# Minibinder designs against Liquorilactobacillus 8-oxo-dGTP diphosphatase

Target sequence, from Liquorilactobacillus 8-oxo-dGTP diphosphatase: MAKIKIINVVAGIIINQEGEILTTKRKPNRVWGNYWEFPGGKIKRGETAKAALTRELDEELGIKTKIGPLVMSPINYDYSYGQVKLQFYYVKMLSADIKLTAASQFKWLVPAELVEFDWPPANQPLIEYLVNHSLPLKNF

Starting binder: MTKAEAVKIAKEIIAELRGEKKEFKAEAEEKGYSPLDVFRGRQEMHAGIAPLYDIVKLFGDDN

Computed backbone of the complex, before any changes:
Amino acid sequence: MAKIKIINVVAGIIINQEGEILTTKRKPNRVWGNYWEFPGGKIKRGETAKAALTRELDEELGIKTKIGPLVMSPINYDYSYGQVKLQFYYVKMLSADIKLTAASQFKWLVPAELVEFDWPPANQPLIEYLVNHSLPLKNF
Amino acid sequence: MTKAEAVKIAKEIIAELRGEKKEFKAEAEEKGYSPLDVFRGRQEMHAGIAPLYDIVKLFGDDN
């Protein structure tokens, strides 16, 4: 059929020293409003995935970060009119204060707690991965 | 049907389906299913909601 548009998205699995992951709640007036997600955004033309993630985390949370390894194989998710390719990286904060500009709330959750929240369907393989694998608390 | 009417109907159906998801969670937890299995079940019920959000996205961005 016609060529399918592919949208490259990157997001961060931001971990702290307590083994918790930063999660954010989508504003109620958005598609998937009040669902939880990991902060990130589209990778712009000419931008690397890690550069895009650094930029998005600064814009959305006002934080300085160290971008670590890829969490798992990228996820491809088919919407009715296009495909999204999602890359997730482990991230550590280098600054202390979070200032929300895009999401309505944030929470620090241990991996086991992630299953108690609603996530858009594209995130399901990531949630299952995070529940079943240790966080890389060693240096990166 | 207008775009605004389609968005309104889609949002109403989404709200009903999300209520059914909450009832499923409560029943599954009472029956002793694991949190991961409950999550998987809730996410499977999601299939009916996803196309409705496509409608909201396509038409709900009009100013």

All structures and outcomes here were predicted by computer, and none was tested by experiment.

## Lysine in place of Ala47

With lysine in place of Ala47, in the binder's second helix, predicted binding was improved. The starting design could not be placed reliably on the target, whereas this one settled with Lys47 at the edge of the target's Pro121 and Gln124. Such faint contact did not by itself explain the gain. This design became the template, the best so far and the basis for further replacements.

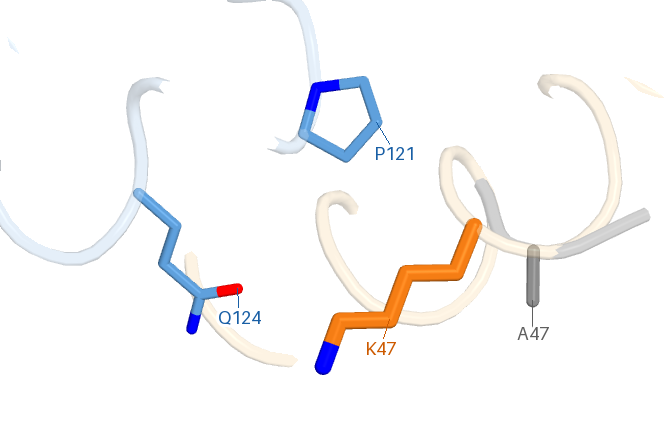
Lysine (orange) in place of Ala47 (gray), with the target's Pro121 and Gln124 in blue. The close-ups each come from a single predicted structure, whose polar contacts are dashed; the discussion ignores those that don't recur across predictions.

## Tryptophan in place of Asn63

Tryptophan in place of Asn63, the binder's last residue, underperformed the template in silico. Asparagine had grazed the target's Arg30, and the much larger ring only brushed Asn29, Arg30 and Val31. Meanwhile the binder's Asp62 lost its packing against the target's Val31, so the added bulk may have disturbed a neighbor while gaining little.

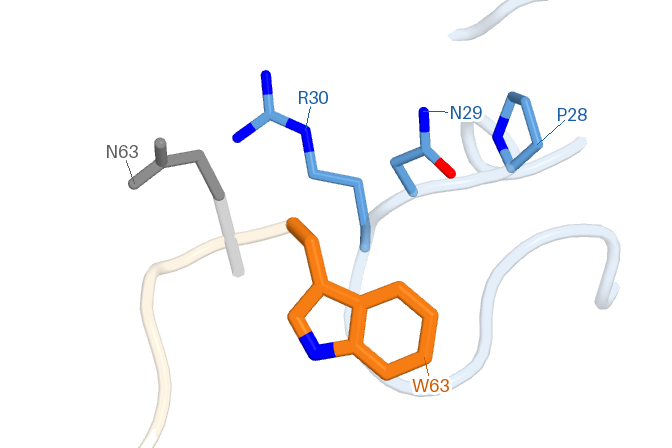
Tryptophan in place of Asn63, with target Pro28, Asn29 and Arg30.

## Histidine in place of Leu36

Histidine in place of Leu36, in the second helix, was predicted to be very harmful. Leucine had made only light contact with the target's Val115 and Glu128, yet histidine left the binder without a dependable binding position. Those contacts hardly explained so large a loss. Perhaps leucine, which is nonpolar and favors helices, supported the binder's own structure.

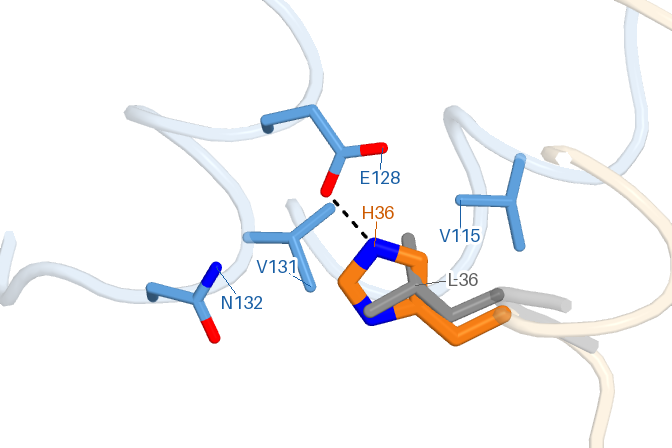
Histidine in place of Leu36, with target Val115, Glu128, Val131 and Asn132.

## Leucine in place of Arg40

Predicted binding was sharply reduced by leucine in place of Arg40. From the second helix, arginine had lain against the target's Glu128 and formed a salt bridge with it. Leucine is shorter and uncharged, and this design had no reliable placement, suggesting that the charge pair helped to anchor the helix.

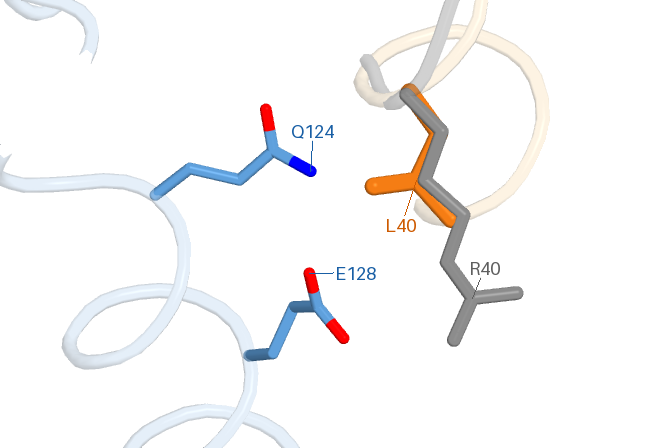
Leucine in place of Arg40, with target Gln124 and Glu128.

## Arginine in place of Lys57

The design with arginine in place of Lys57, late in the second helix, underperformed in silico. Lysine had rested against the target's Val31 and Tyr81, but arginine kept only Tyr81. The binder's His46 also lost its packing with target Asp118 and its hydrogen bond to the Trp119 backbone, and binder Ile49 left target Trp32. Since the charge was conserved, arginine's broader tip may have been the problem.

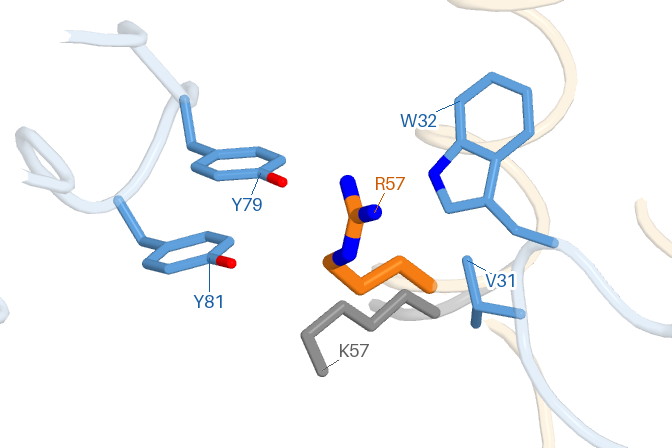
Arginine in place of Lys57, with target Val31, Trp32, Tyr79 and Tyr81.

## Valine in place of Phe39

Valine in place of Phe39 greatly reduced predicted binding. The ring had reached from the second helix to the target's Val115, Gln124 and Ile127, a largely nonpolar patch. With valine, no well-defined complex emerged. Although also hydrophobic, valine was probably too short to cover this surface.

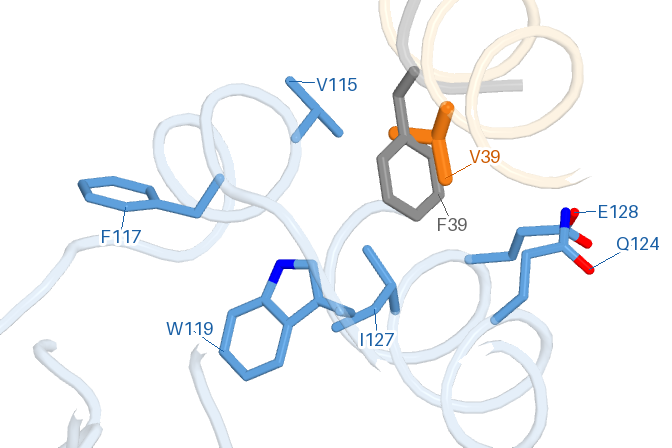
Valine in place of Phe39, with target residues including Val115, Gln124 and Ile127.

## Tryptophan in place of Tyr53

Tryptophan in place of Tyr53, also in the second helix, was predicted to be harmful. It kept tyrosine's packing against the target's Val31 and Trp32 and added Tyr35, while binder Arg18 gained contacts with target Asn34 and Asp118. However, hydrogen bonds from binder Lys21 to target Tyr35 and from binder His46 to the target's Trp119 backbone disappeared, as did packing of binder Asp62 against target Val31. The larger ring seemed to rearrange the interface at a net cost.

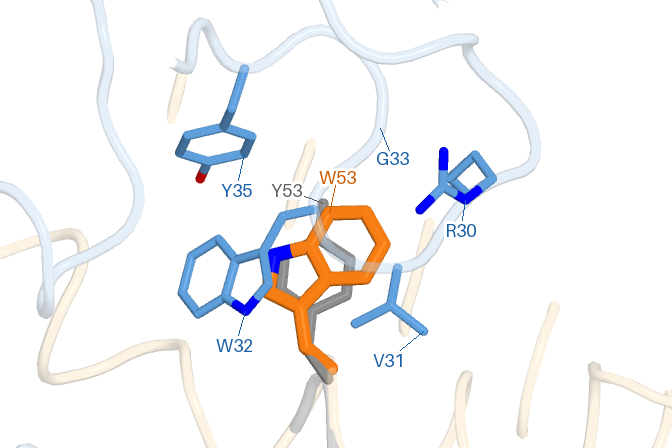
Tryptophan in place of Tyr53, with target residues including Val31, Trp32 and Tyr35.

## Isoleucine in place of Gly48

With isoleucine in place of Gly48, the design outperformed the template in silico. Neither residue touched the target consistently, and binder Lys57 lost its packing against target Val31, so the contacts offered no explanation. Glycine tends to destabilize helices, and replacing it may have steadied the second helix. The template now carried Lys47 and Ile48.

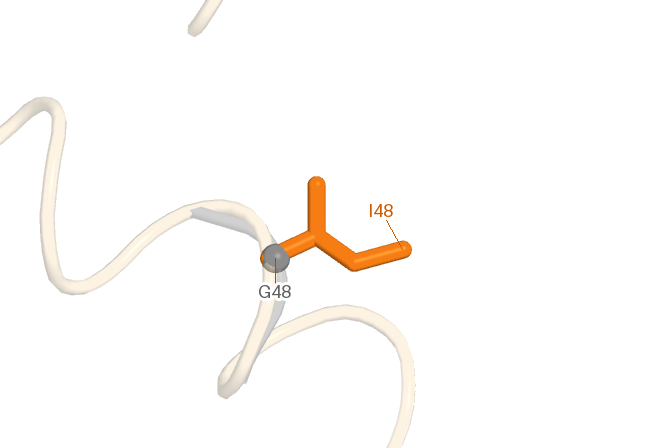
Isoleucine in place of Gly48, with no target residue near enough to draw.

## Arginine in place of Val56

Arginine in place of Val56 underperformed by a wide margin in silico. Valine had skimmed the target's Val31, whereas arginine found no lasting partner. Along the same helix, Phe39 gained packing against target Trp119, but Leu58 lost its hold on target Tyr81. The long, charged side chain may have shifted the helix, though these changes explained the size of the loss poorly.

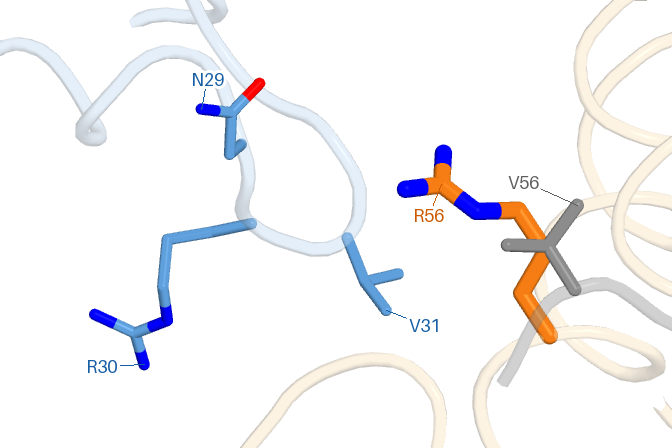
Arginine in place of Val56, with target Asn29, Arg30 and Val31.

## Isoleucine in place of Leu58

Predicted binding was essentially unchanged with isoleucine in place of Leu58. Leucine had leaned on the target's Tyr81, while its isomer only grazed Ser80, and binder His46 lost its packing against target Pro121. Leucine's contact with Tyr81 therefore appeared dispensable, at least with a similar nonpolar residue here. The template kept leucine.

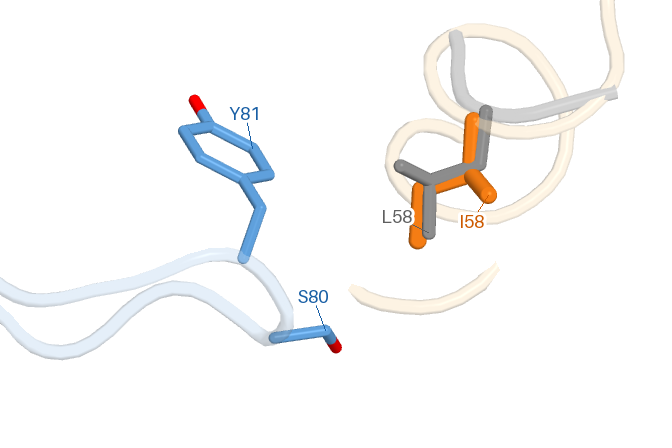
Isoleucine in place of Leu58, with target Ser80 and Tyr81.

## Valine in place of Lys21

Valine in place of Lys21, in the first helix, was predicted to be very helpful. Lysine had formed a hydrogen bond with the target's Tyr35 and a salt bridge with Asp118, whereas valine scarcely reached Asp118. The binder's His46 now hydrogen-bonded to that aspartate, giving up target Trp32 and the Trp119 backbone. Binder Lys25 gained a salt bridge with target Glu116 and binder Lys47 settled against target Pro121, although binder Ile49 left Trp32.

One reading is that lysine had competed with His46 for Asp118, and that removing it allowed a better overall fit. Val21 joined Lys47 and Ile48 in the template.

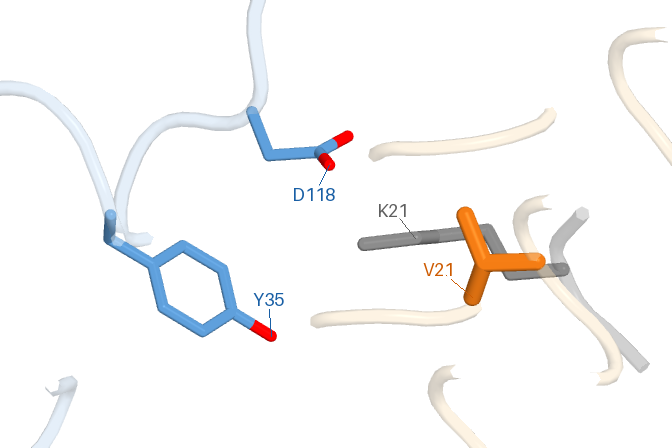
Valine in place of Lys21, with target Tyr35 and Asp118.

## Tryptophan in place of His46

Tryptophan in place of His46, midway along the second helix, reduced predicted binding. Both rings lay against the target's Tyr35, Asp118 and Pro121, but tryptophan lacked histidine's hydrogen bonds to Tyr35 and Asp118. Binder Arg18 took up those partners and released the backbone of target Gly33. The site appeared to favor a compact side chain that could hydrogen-bond as well as pack.

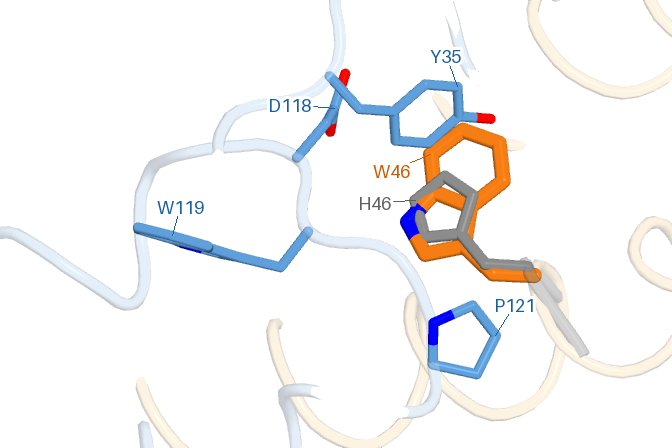
Tryptophan in place of His46, with target Tyr35, Asp118, Trp119 and Pro121.

## Lysine in place of Glu29

Lysine in place of Glu29, in the first helix, was predicted to be harmless but no real help. Glutamate had sat near the like-charged Glu116 of the target, and lysine formed a salt bridge with it. Binder Lys25 also gained a hydrogen bond to the Glu116 backbone, and binder Ile49 returned to target Trp32. Water may have screened the charges enough to make the reversal unimportant. Glu29 stayed in the template.

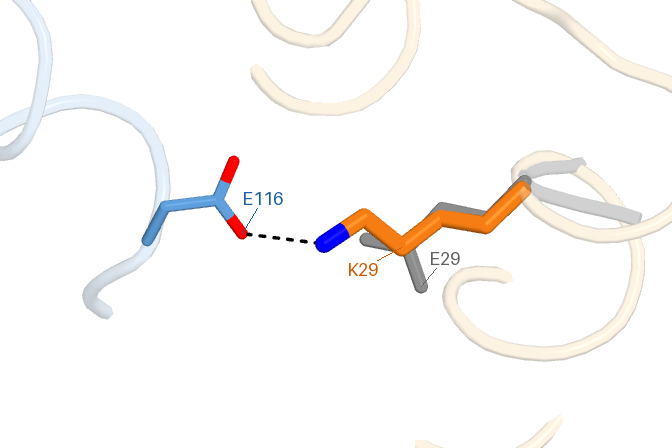
Lysine in place of Glu29, with target Glu116.

## Tyrosine in place of Arg42

With tyrosine in place of Arg42, predicted binding was greatly reduced. Arginine had hydrogen-bonded to the target's backbone at Val115 and Phe117 and formed a salt bridge with Asp118. Tyrosine bonded to the Phe117 backbone and to Asp118, but lacked the charge and missed Val115. Among other shifts, binder Lys25 moved from target Glu116 to Asp118, and binder Gln43 lost its bond to the target's Trp119 backbone. A lone hydroxyl was probably a poor substitute for arginine's charged fan of hydrogen-bond donors.

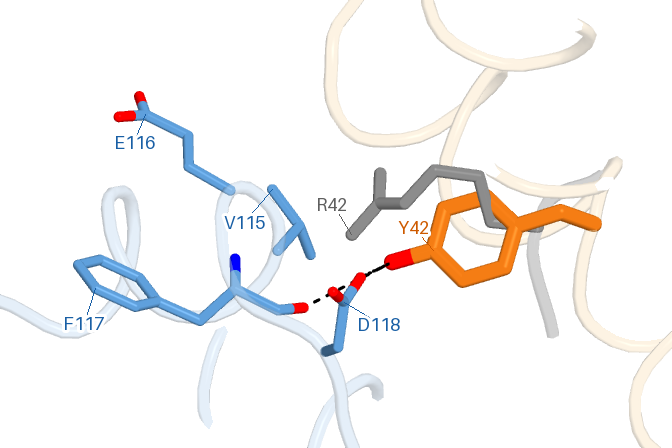
Tyrosine in place of Arg42, with target Val115, Glu116, Phe117 and Asp118.

## Asparagine in place of His46

Asparagine in place of His46 left predicted binding about the same. It kept the hydrogen bond to the target's Tyr35 and the packing against Tyr35 and Pro121, and traded Asp118 for Trp32. Elsewhere, the binder's Phe39, Gln43 and Ile49 gained contacts while Ala50 and Tyr53 lost some. The bond to Asp118 thus seemed replaceable, and tryptophan had more likely suffered from its bulk or from losing the Tyr35 bond. The template retained histidine.

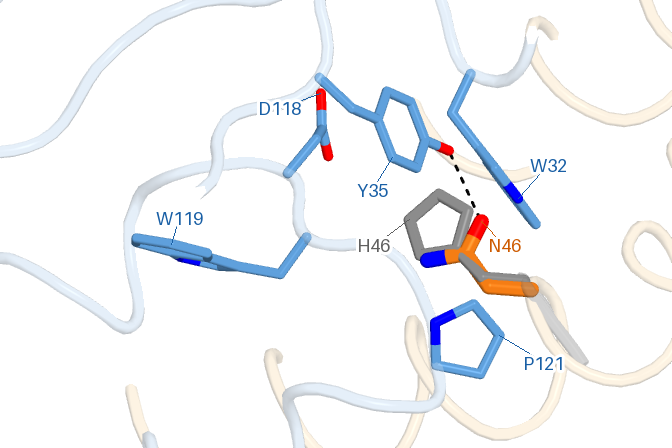
Asparagine in place of His46, with target residues including Trp32, Tyr35, Asp118 and Pro121.

## Threonine in place of Lys47

The design with threonine in place of Lys47 roughly matched the template in silico. Lysine had rested on the target's Pro121, which threonine only brushed. In this template, neither a positive charge nor a long side chain seemed necessary here, leaving lysine's earlier advantage over alanine unexplained. Lysine was kept.

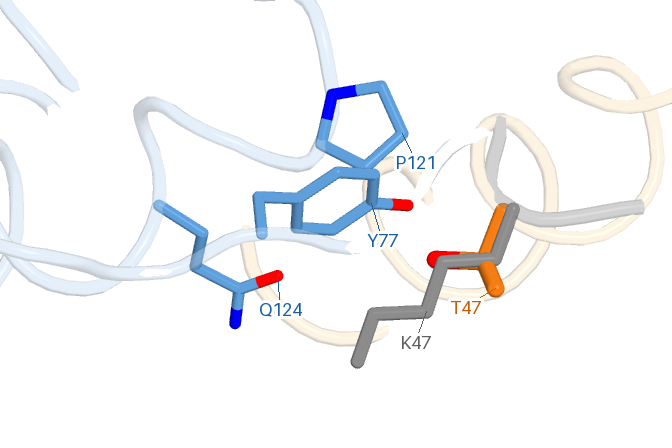
Threonine in place of Lys47, with target Tyr77, Pro121 and Gln124.

## The best design and what the predictions favored

The best design carried valine in place of Lys21, lysine in place of Ala47 and isoleucine in place of Gly48. It far outperformed the start in silico, and its interface was predicted with confidence.

Final binder: MTKAEAVKIAKEIIAELRGEVKEFKAEAEEKGYSPLDVFRGRQEMHKIIAPLYDIVKLFGDDN

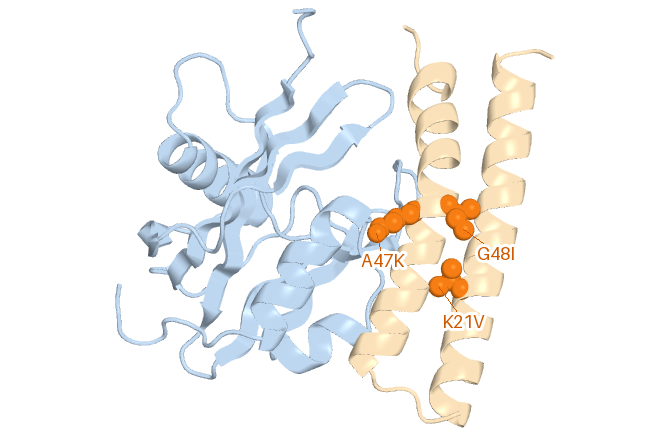
The final complex, with the target pale blue, the binder pale orange and side chains that differ from the start as orange spheres.

The predictions favored an interface carried by the binder's second helix. They called for a large hydrophobic residue at position 39, against the target's Val115, Gln124 and Ile127, and for arginines at 40 and 42, facing target Glu128 and the loop from Val115 to Asp118. Position 46 suited a compact polar residue, histidine or asparagine, bonded to target Tyr35. Tyrosine was preferred at 53, against target Val31, Trp32 and Tyr35, and lysine at 57, against target Tyr81. Binder Gln43 and Asp54 added hydrogen bonds to target Trp119 and Ser80 respectively, but were never varied.

Positions with little or no target contact also mattered, and the predictions favored the binder's nonpolar Val21, Leu36, Ile48 and Val56. They argued against lysine at 21, histidine at 36, glycine at 48 and arginine at 56, against shrinking Phe39 or giving up Arg40 or Arg42, and against tryptophan at 46, 53 or 63.